Designing a minibinder against the molybdopterin synthase sulfur carrier subunit

A phenylalanine, flanked by a leucine and a methionine, marks the binding site on this target, the bacterial molybdopterin synthase sulfur carrier subunit. Every structure and effect described here comes from a computer model's assessment of the interface, not from measurement.

Target sequence: MRMAYPHRKRFVSWVWMNSSLWMEANIKLQIKYLAALRDRTGRRQEEVSFPQGTTLQDVAEWLNGQYDLSLPNPQVMATLNGSGWNQFSLKLATEIREGDIICLFPPIAGG

Starting binder, 83 residues: QRETLNLDADEGEIPSAGAVRDLAEDNPNSIIVLTIKPLSRKKAERLFRHYERELPKYSVTLERVKELPKGLFVWRLTIVPKQ

Backbone model:
């Protein structure tokens, strides 16, 4: 997607020259699949590296690409460090951080 | 020493007993603490009995944490491996 850099032409050029030393700062995220989600994904858990600045939306898109999981989904509860994704003020725009843990599980049936 | 795995849930986000079991088995040195709000006492007691039945290798405790309007409460369920 095209990011607008309308007023930083000289600065951007200088930053690009120095940022050839830039290393992608990756964060490691643990994703745990519980109950029926283990059968659906074929995994108990996995560690995935994402670029710094990755959001829950980006993680949802990654999960969709990997396992055809659609989130948000009332049949699949997703947490970040124990809290449901929609409990965060930024919702899906919430950024993940190094060592974060995401759990996916079905909620209790019939209440 | 022992780690606590905290889950915060409203009624639609309560994990199935199978999910709790999988989480507990994957983290045998951890206590699982589930905080649920809002929930009626009747529903909390039903959930507690359900977890007790479905998690026989674990001690489950139910604690009322806070009163909310309309006969609802904040509840804490603690799941600990039996000795």
């Amino acid at each position: 997607m095209r990011m607008a850099y309308p007023h930083r032409k000289r600065f951007v050029s200088w930053v690009w020259m120095n940022s050839s030393l830039w290393m992608e700062a990756n964060i490691k995220l643990q994703i745990k699949y519980l109950a029926a989600l283990r059968d659906r994904t074929g995994r108990r858990q996995e560690e995935v590296s994402f670029p710094q600045g990755t959001t829950l939306q980006d993680v949802a898109e990654w999960l969709n690409g990997q396992y055809d999981l659609s989130l948000p989904n009332p049949q699949v509860m997703a947490t970040l460090n124990g809290s449901g994704w929609n409990q965060f003020s930024l919702k899906l725009a919430t950024e993940i951080r190094e060592g974060d843990i995401i759990c996916l599980f079905p909620p209790i049936a019939g209440g | 020493q022992r780690e606590t795995l905290n889950l915060d849930a409203d009624e639609g986000e309560i994990p199935s007993a199978g999910a709790v079991r999988d989480l507990a088995e994957d983290n045998p040195n951890s206590i699982i603490v589930l905080t649920i709000k809002p929930l009626s006492r009747k529903k909390a007691e039903r959930l507690f009995r359900h977890y007790e039945r479905e998690l026989p290798k674990y001690s489950v405790t139910l604690e009322r944490v806070k009163e909310l309007p309309k006969g609802l409460f904040v509840w804490r369920l603690t799941i600990v491996p039996k000795q």

The binder's first strand pairs with target Gly82, and the following loop crosses target Met77, Phe105, Pro106 and Ile108. Its first helix lies over target Leu34 and reaches Arg38 and Arg44. Each design below modifies the binder, starting from the best design so far.

The first design changes alanine 19 to tyrosine in the first helix, where the alanine rests against target Leu34 and Phe105. Predicted affinity falls sharply. The model finds no reliable placement for the binder, probably because the ring cannot fit where a methyl group sat.

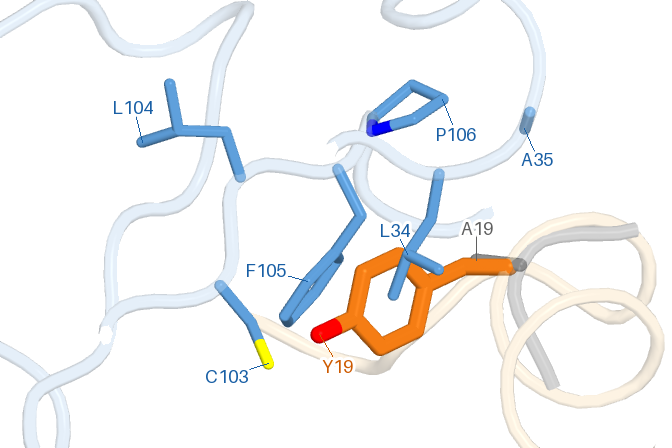
Alanine 19 to tyrosine, overlaid on the earlier pose near target Leu34 and Phe105, with the old side chain gray, the new one orange and target residues blue. These views use one predicted model apiece and draw its polar contacts as dashes; the discussion ignores those that don't recur across predictions.

Next come asparagine 6 to phenylalanine, glutamate 13 to leucine and aspartate 26 to proline. Asn6 grazes target Asn81 and Gly82, Glu13 touches target Met77 and hydrogen-bonds to Gln87, and Asp26 forms salt bridges with target Arg38 and Arg44. The modelled interface deteriorates. Leu13 keeps only the Met77 contact, and Pro26 loses the salt bridges and may strain the helix, so either could be responsible.

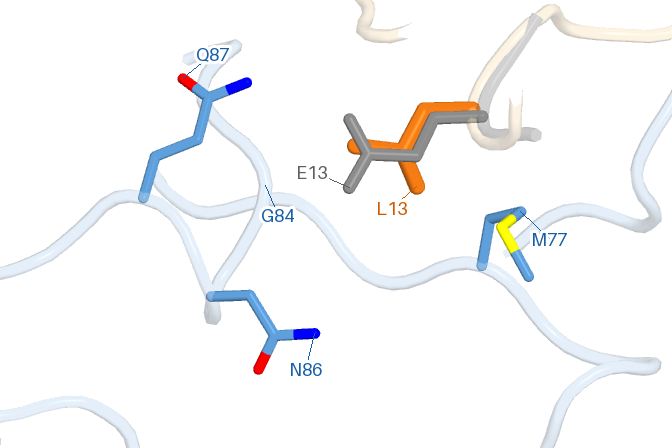
Glutamate 13 to leucine, beside target Met77 and Gln87.

Another design combines serine 16 to threonine, glutamate 52 to arginine and valine 65 to leucine. Only Ser16 engages the target, through a backbone hydrogen bond with Pro106. Predicted binding is essentially unchanged. Thr16 keeps that bond and adds contact with target Pro106 and Ile108, without evident benefit.

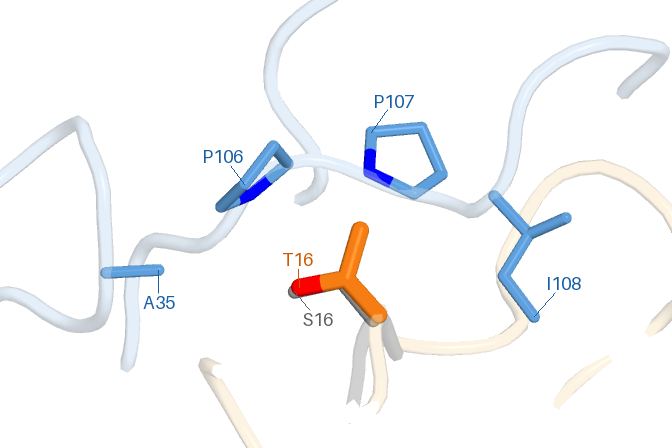
Serine 16 to threonine, beside target Pro106 and Ile108.

Asparagine 6 to phenylalanine is then tried alone, at the strand position that skims target Asn81 and Gly82. Predicted affinity holds about level. The ring makes the same glancing contacts, which suggests that the earlier loss came from position 13, position 26 or both.

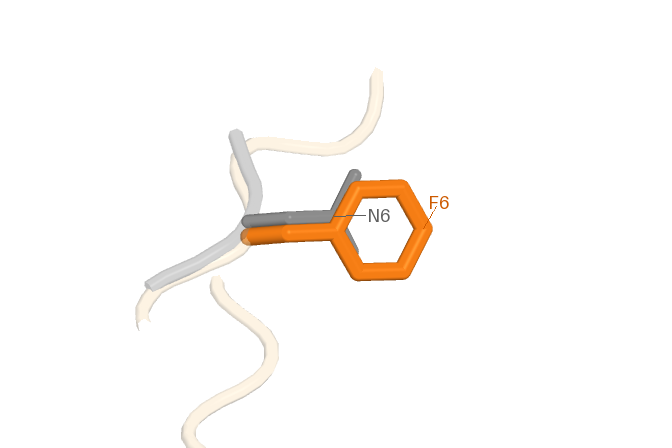
Asparagine 6 to phenylalanine, with no target residue close enough to draw.

Still on the starting binder, alanine 9 to valine alters a loop residue that brushes target Gln87. The modelled interface improves, and this becomes the best design so far. Val9 only lightly touches target Thr79 and Gln87, but binder Asp8 gains a backbone hydrogen bond with target Gly84. The branched side chain may favor an extended backbone that prolongs the strand pairing.

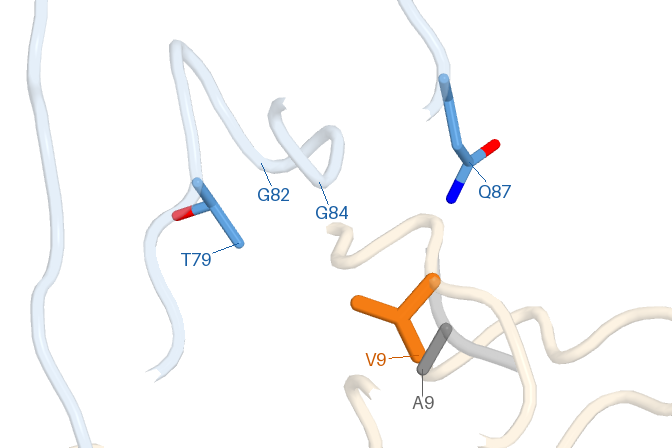
Alanine 9 to valine, near target Thr79, Gly84 and Gln87.

Aspartate 22 to tyrosine replaces a helix residue that forms a salt bridge with target Arg38 and a hydrogen bond to the backbone of target Ala35. Predicted binding is greatly reduced. No dependable complex emerges, plausibly because a bulky neutral ring suits neither the space nor the nearby charge.

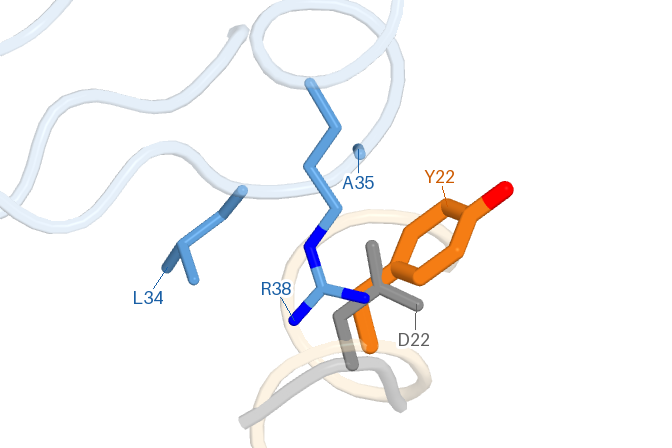
Aspartate 22 to tyrosine, near target Leu34, Ala35 and Arg38.

Lysine 82 to arginine changes a residue near the binder's C-terminus with no lasting target contact. The modelled interface stays much the same. The arginine finds no partner either, and it is not kept.

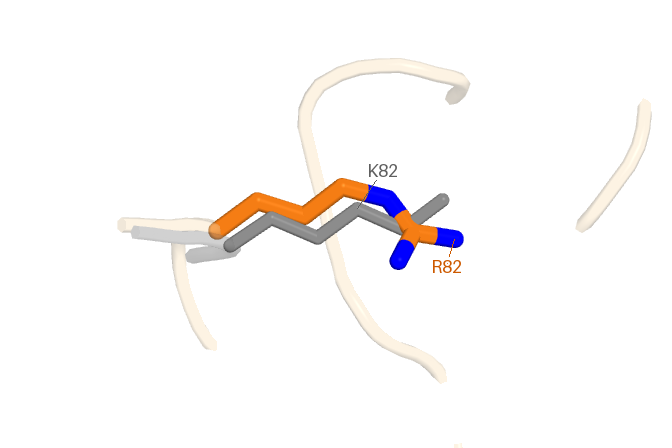
Lysine 82 to arginine, with no target residue in drawing range.

Glutamate 13 to aspartate shortens the loop side chain that lies against target Met77 and Gly84 and hydrogen-bonds to Gln87. Predicted affinity falls. Asp13 retains only Met77, and since the charge is the same, lost reach is the likely cause.

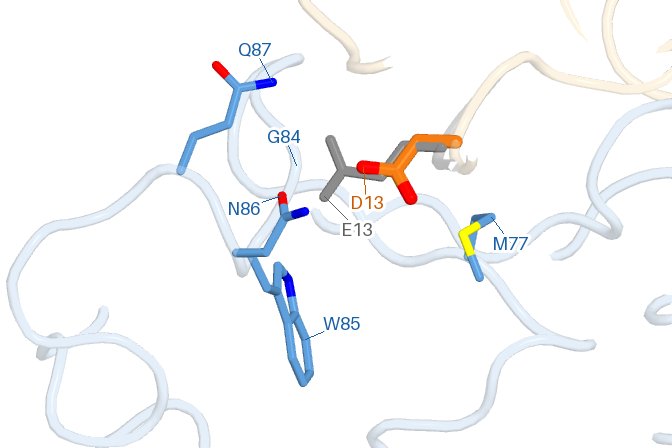
Glutamate 13 to aspartate, beside target Met77, Gly84 and Gln87.

Valine 9 to tyrosine, leucine 23 to valine and histidine 50 to isoleucine arrive together. Val9 skims target Thr79 and Gln87, Leu23 grazes target Leu34, and His50, in the second helix, leans on target Ile108. The modelled interface deteriorates badly, with no trustworthy bound arrangement. Crowding by the tyrosine is possible, but the effects cannot be separated.

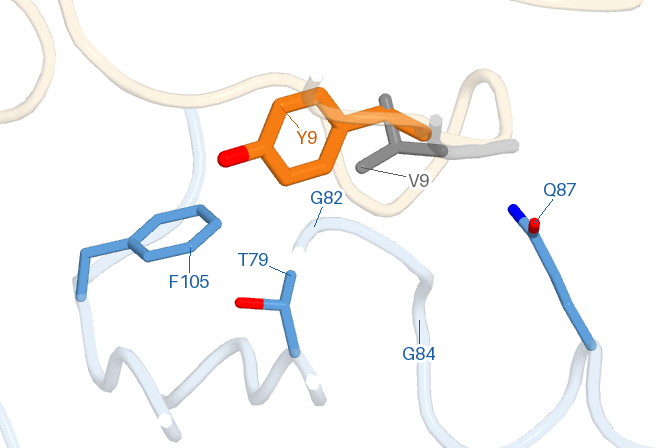
Valine 9 to tyrosine, near target Thr79, Gln87 and Phe105.

Aspartate 26 to isoleucine puts a hydrocarbon in place of the acid paired with target Arg38 and Arg44. Predicted binding is reduced. Ile26 rests against Arg44 and binder Glu25 picks up a salt bridge to that arginine, but this apparently cannot replace the original charge pairing.

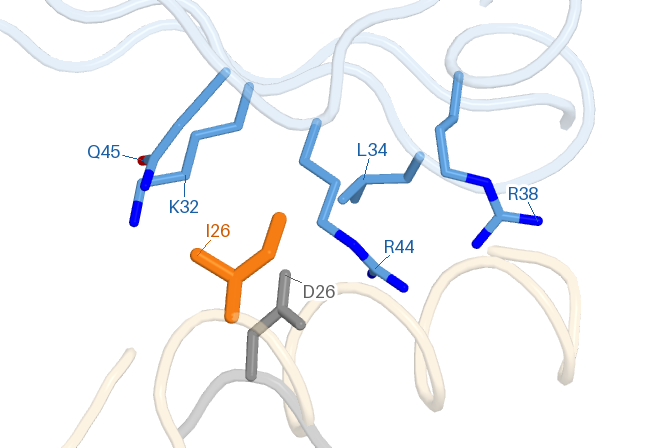
Aspartate 26 to isoleucine, facing target Arg38 and Arg44.

Aspartate 22 to glutamate lengthens the acid that engages target Ala35 and Arg38. Predicted affinity falls steeply. Glu22 keeps the hydrogen bond and salt bridge, yet binder Ala19 loses target Leu34 and binder Asp26 loses its bridge to Arg38. The extra methylene seems to push the helix out of position.

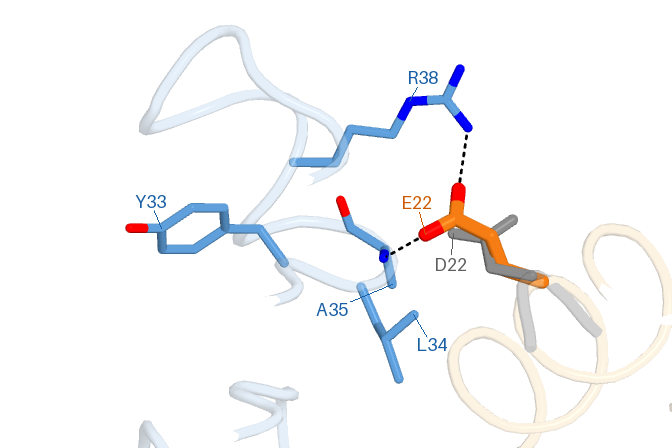
Aspartate 22 to glutamate, beside target Leu34, Ala35 and Arg38.

Glutamate 13 to asparagine revisits the residue contacting target Met77, Gly84 and Gln87. Predicted binding is strongly reduced. Asn13 keeps Met77 but trades the others for a hydrogen bond to target Asn86. Short reach may again matter, and losing the charge may add to the cost.

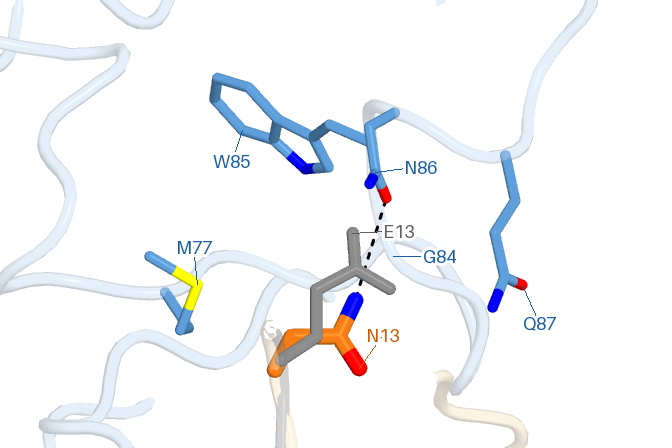
Glutamate 13 to asparagine, near target Met77, Asn86 and Gln87.

Serine 16 to asparagine changes the loop residue that touches target Pro106 and bonds to it backbone to backbone. Predicted affinity rises, so Asn16 joins Val9 in the best design so far. The asparagine makes the same contacts, which leaves the gain unexplained.

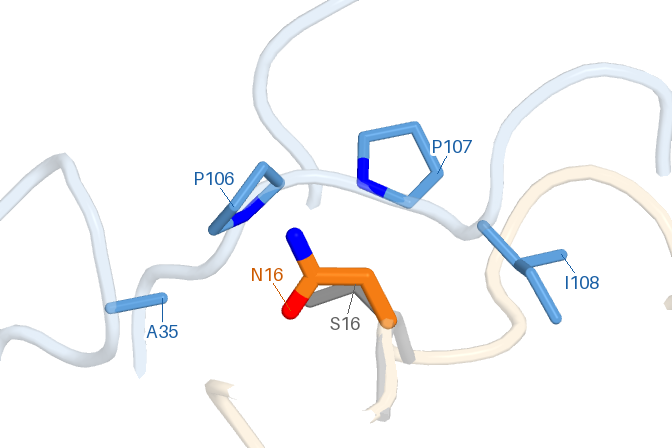
Serine 16 to asparagine, beside target Pro106, Pro107 and Ile108.

Aspartate 26 to leucine again replaces the partner of target Arg38 and Arg44. The modelled interface deteriorates severely. Leu26 lies against target Lys32, Arg44 and Gln45, but nonpolar contact is probably a poor exchange for salt bridges on such a positive patch.

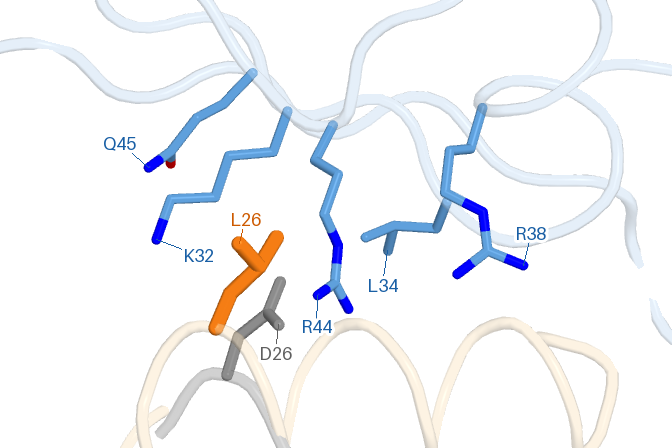
Aspartate 26 to leucine, among target Lys32, Arg38, Arg44 and Gln45.

Valine 9 to methionine places a longer, flexible chain where valine brushes target Thr79 and Gln87. Predicted binding is about unchanged, and valine stays. Met9 reaches target Phe105, but binder Asp8 loses its backbone bond with target Gly84, so gain and loss may cancel.

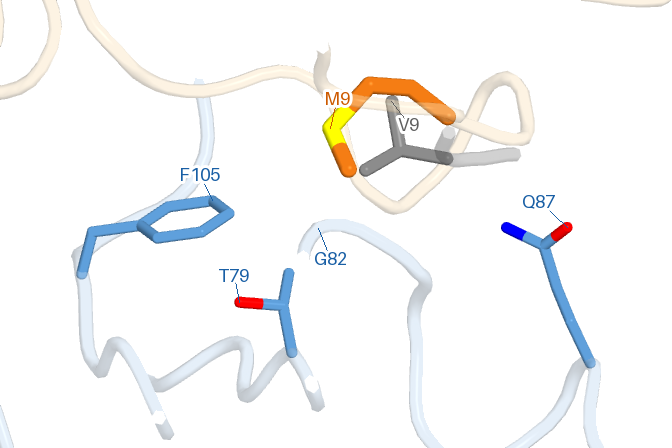
Valine 9 to methionine, near target Thr79, Gln87 and Phe105.

The next design joins glutamate 11 to serine, phenylalanine 48 to valine and histidine 50 to leucine. Of these, only His50 steadily touches the target, at Ile108. The modelled interface improves, and all three substitutions are carried forward. Leu50 stays on Ile108, binder Val9 gains contact with target Met77 and a backbone hydrogen bond to Gln87, and binder Asp10 meets target Gly84, while Glu13 lets go of Gly84 and Gln87. A better hydrophobic match at Ile108 or a resettled loop could explain this, but no substitution can be credited alone.

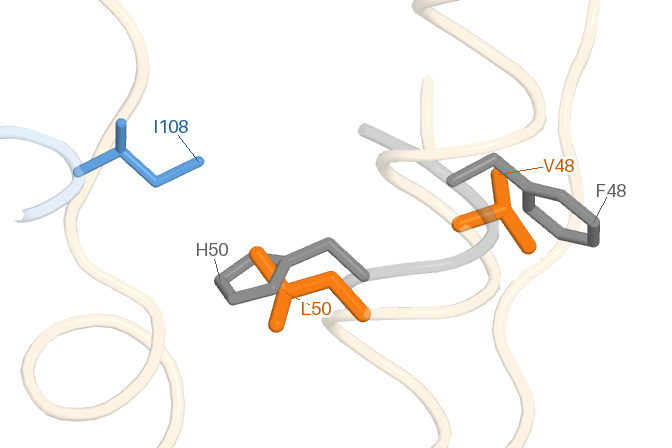
Histidine 50 to leucine and phenylalanine 48 to valine, with target Ile108.

Alanine 19 to leucine enlarges the helix residue sitting on target Leu34 and Phe105. Predicted affinity falls a long way. The binder can no longer be placed with confidence, which suggests that matching the patch's hydrophobic character does not make up for added bulk.

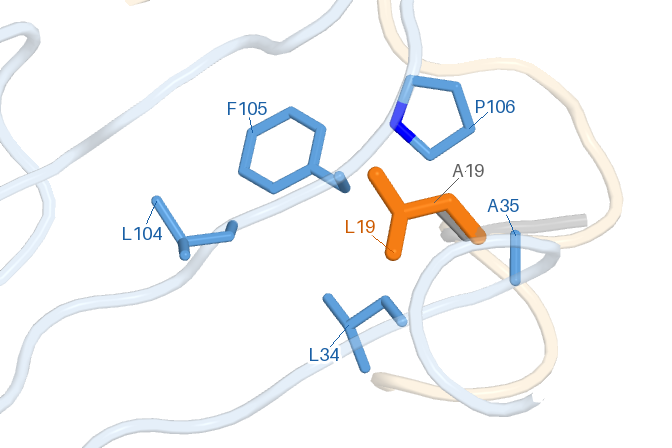
Alanine 19 to leucine, overlaid on the earlier pose near target Leu34 and Phe105.

Alanine 19 to methionine brings an unbranched side chain to the same contact with target Leu34 and Phe105. Predicted binding is drastically reduced, again without a settled complex. Together with tyrosine and leucine, this points to a lack of room whatever the side chain's shape.

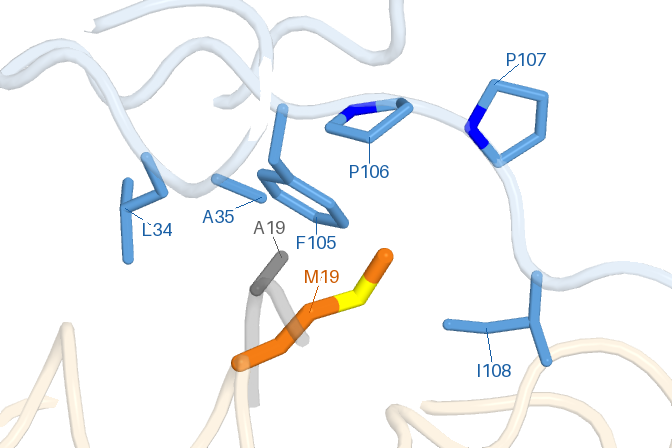
Alanine 19 to methionine, near target Leu34, Phe105 and Pro106.

The best design overall carries Val9, Ser11, Asn16, Val48 and Leu50. Its modelled interface is far better than that of the starting binder and is predicted with confidence.

Final sequence: QRETLNLDVDSGEIPNAGAVRDLAEDNPNSIIVLTIKPLSRKKAERLVRLYERELPKYSVTLERVKELPKGLFVWRLTIVPKQ

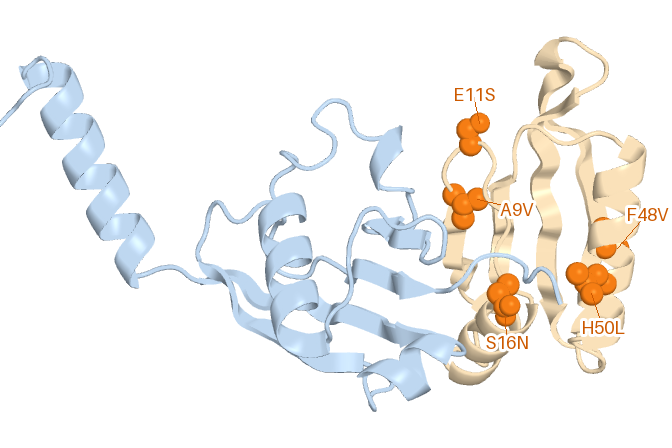
The whole final complex, with the target pale blue, the binder pale orange and side chains that differ from the start as orange spheres.

Against this target, the predictions favor a helix that sits close to Leu34 and Phae105, with a small alanine at binder position 19. They also favor aspartates at binder positions 22 and 26, the first engaging target Ala35 and Arg38, the second bridging Arg38 and Arg44.

The rest of the modelled interface relies heavily on backbone hydrogen bonds, from binder Asp8 to target Gly82 and Gly84, from Ile14 to target Ile108, and from Asn16 to target Pro106. Valine is favored at binder position 9, with methionine about equal, and asparagine at 16, which in the final model also hydrogen-bonds to the backbone of target Pro107. Glutamate is the best residue tried at 13, although it ends up touching only target Met77, while binder Asp10 bonds to the target backbone from Trp85 to Gln87. Binder Leu50 fits against target Ile108, though it was tested only in combination.

The predictions argue against bulk at binder position 19, a longer or aromatic side chain at 22, a nonpolar residue at 26 and a shorter side chain at 13.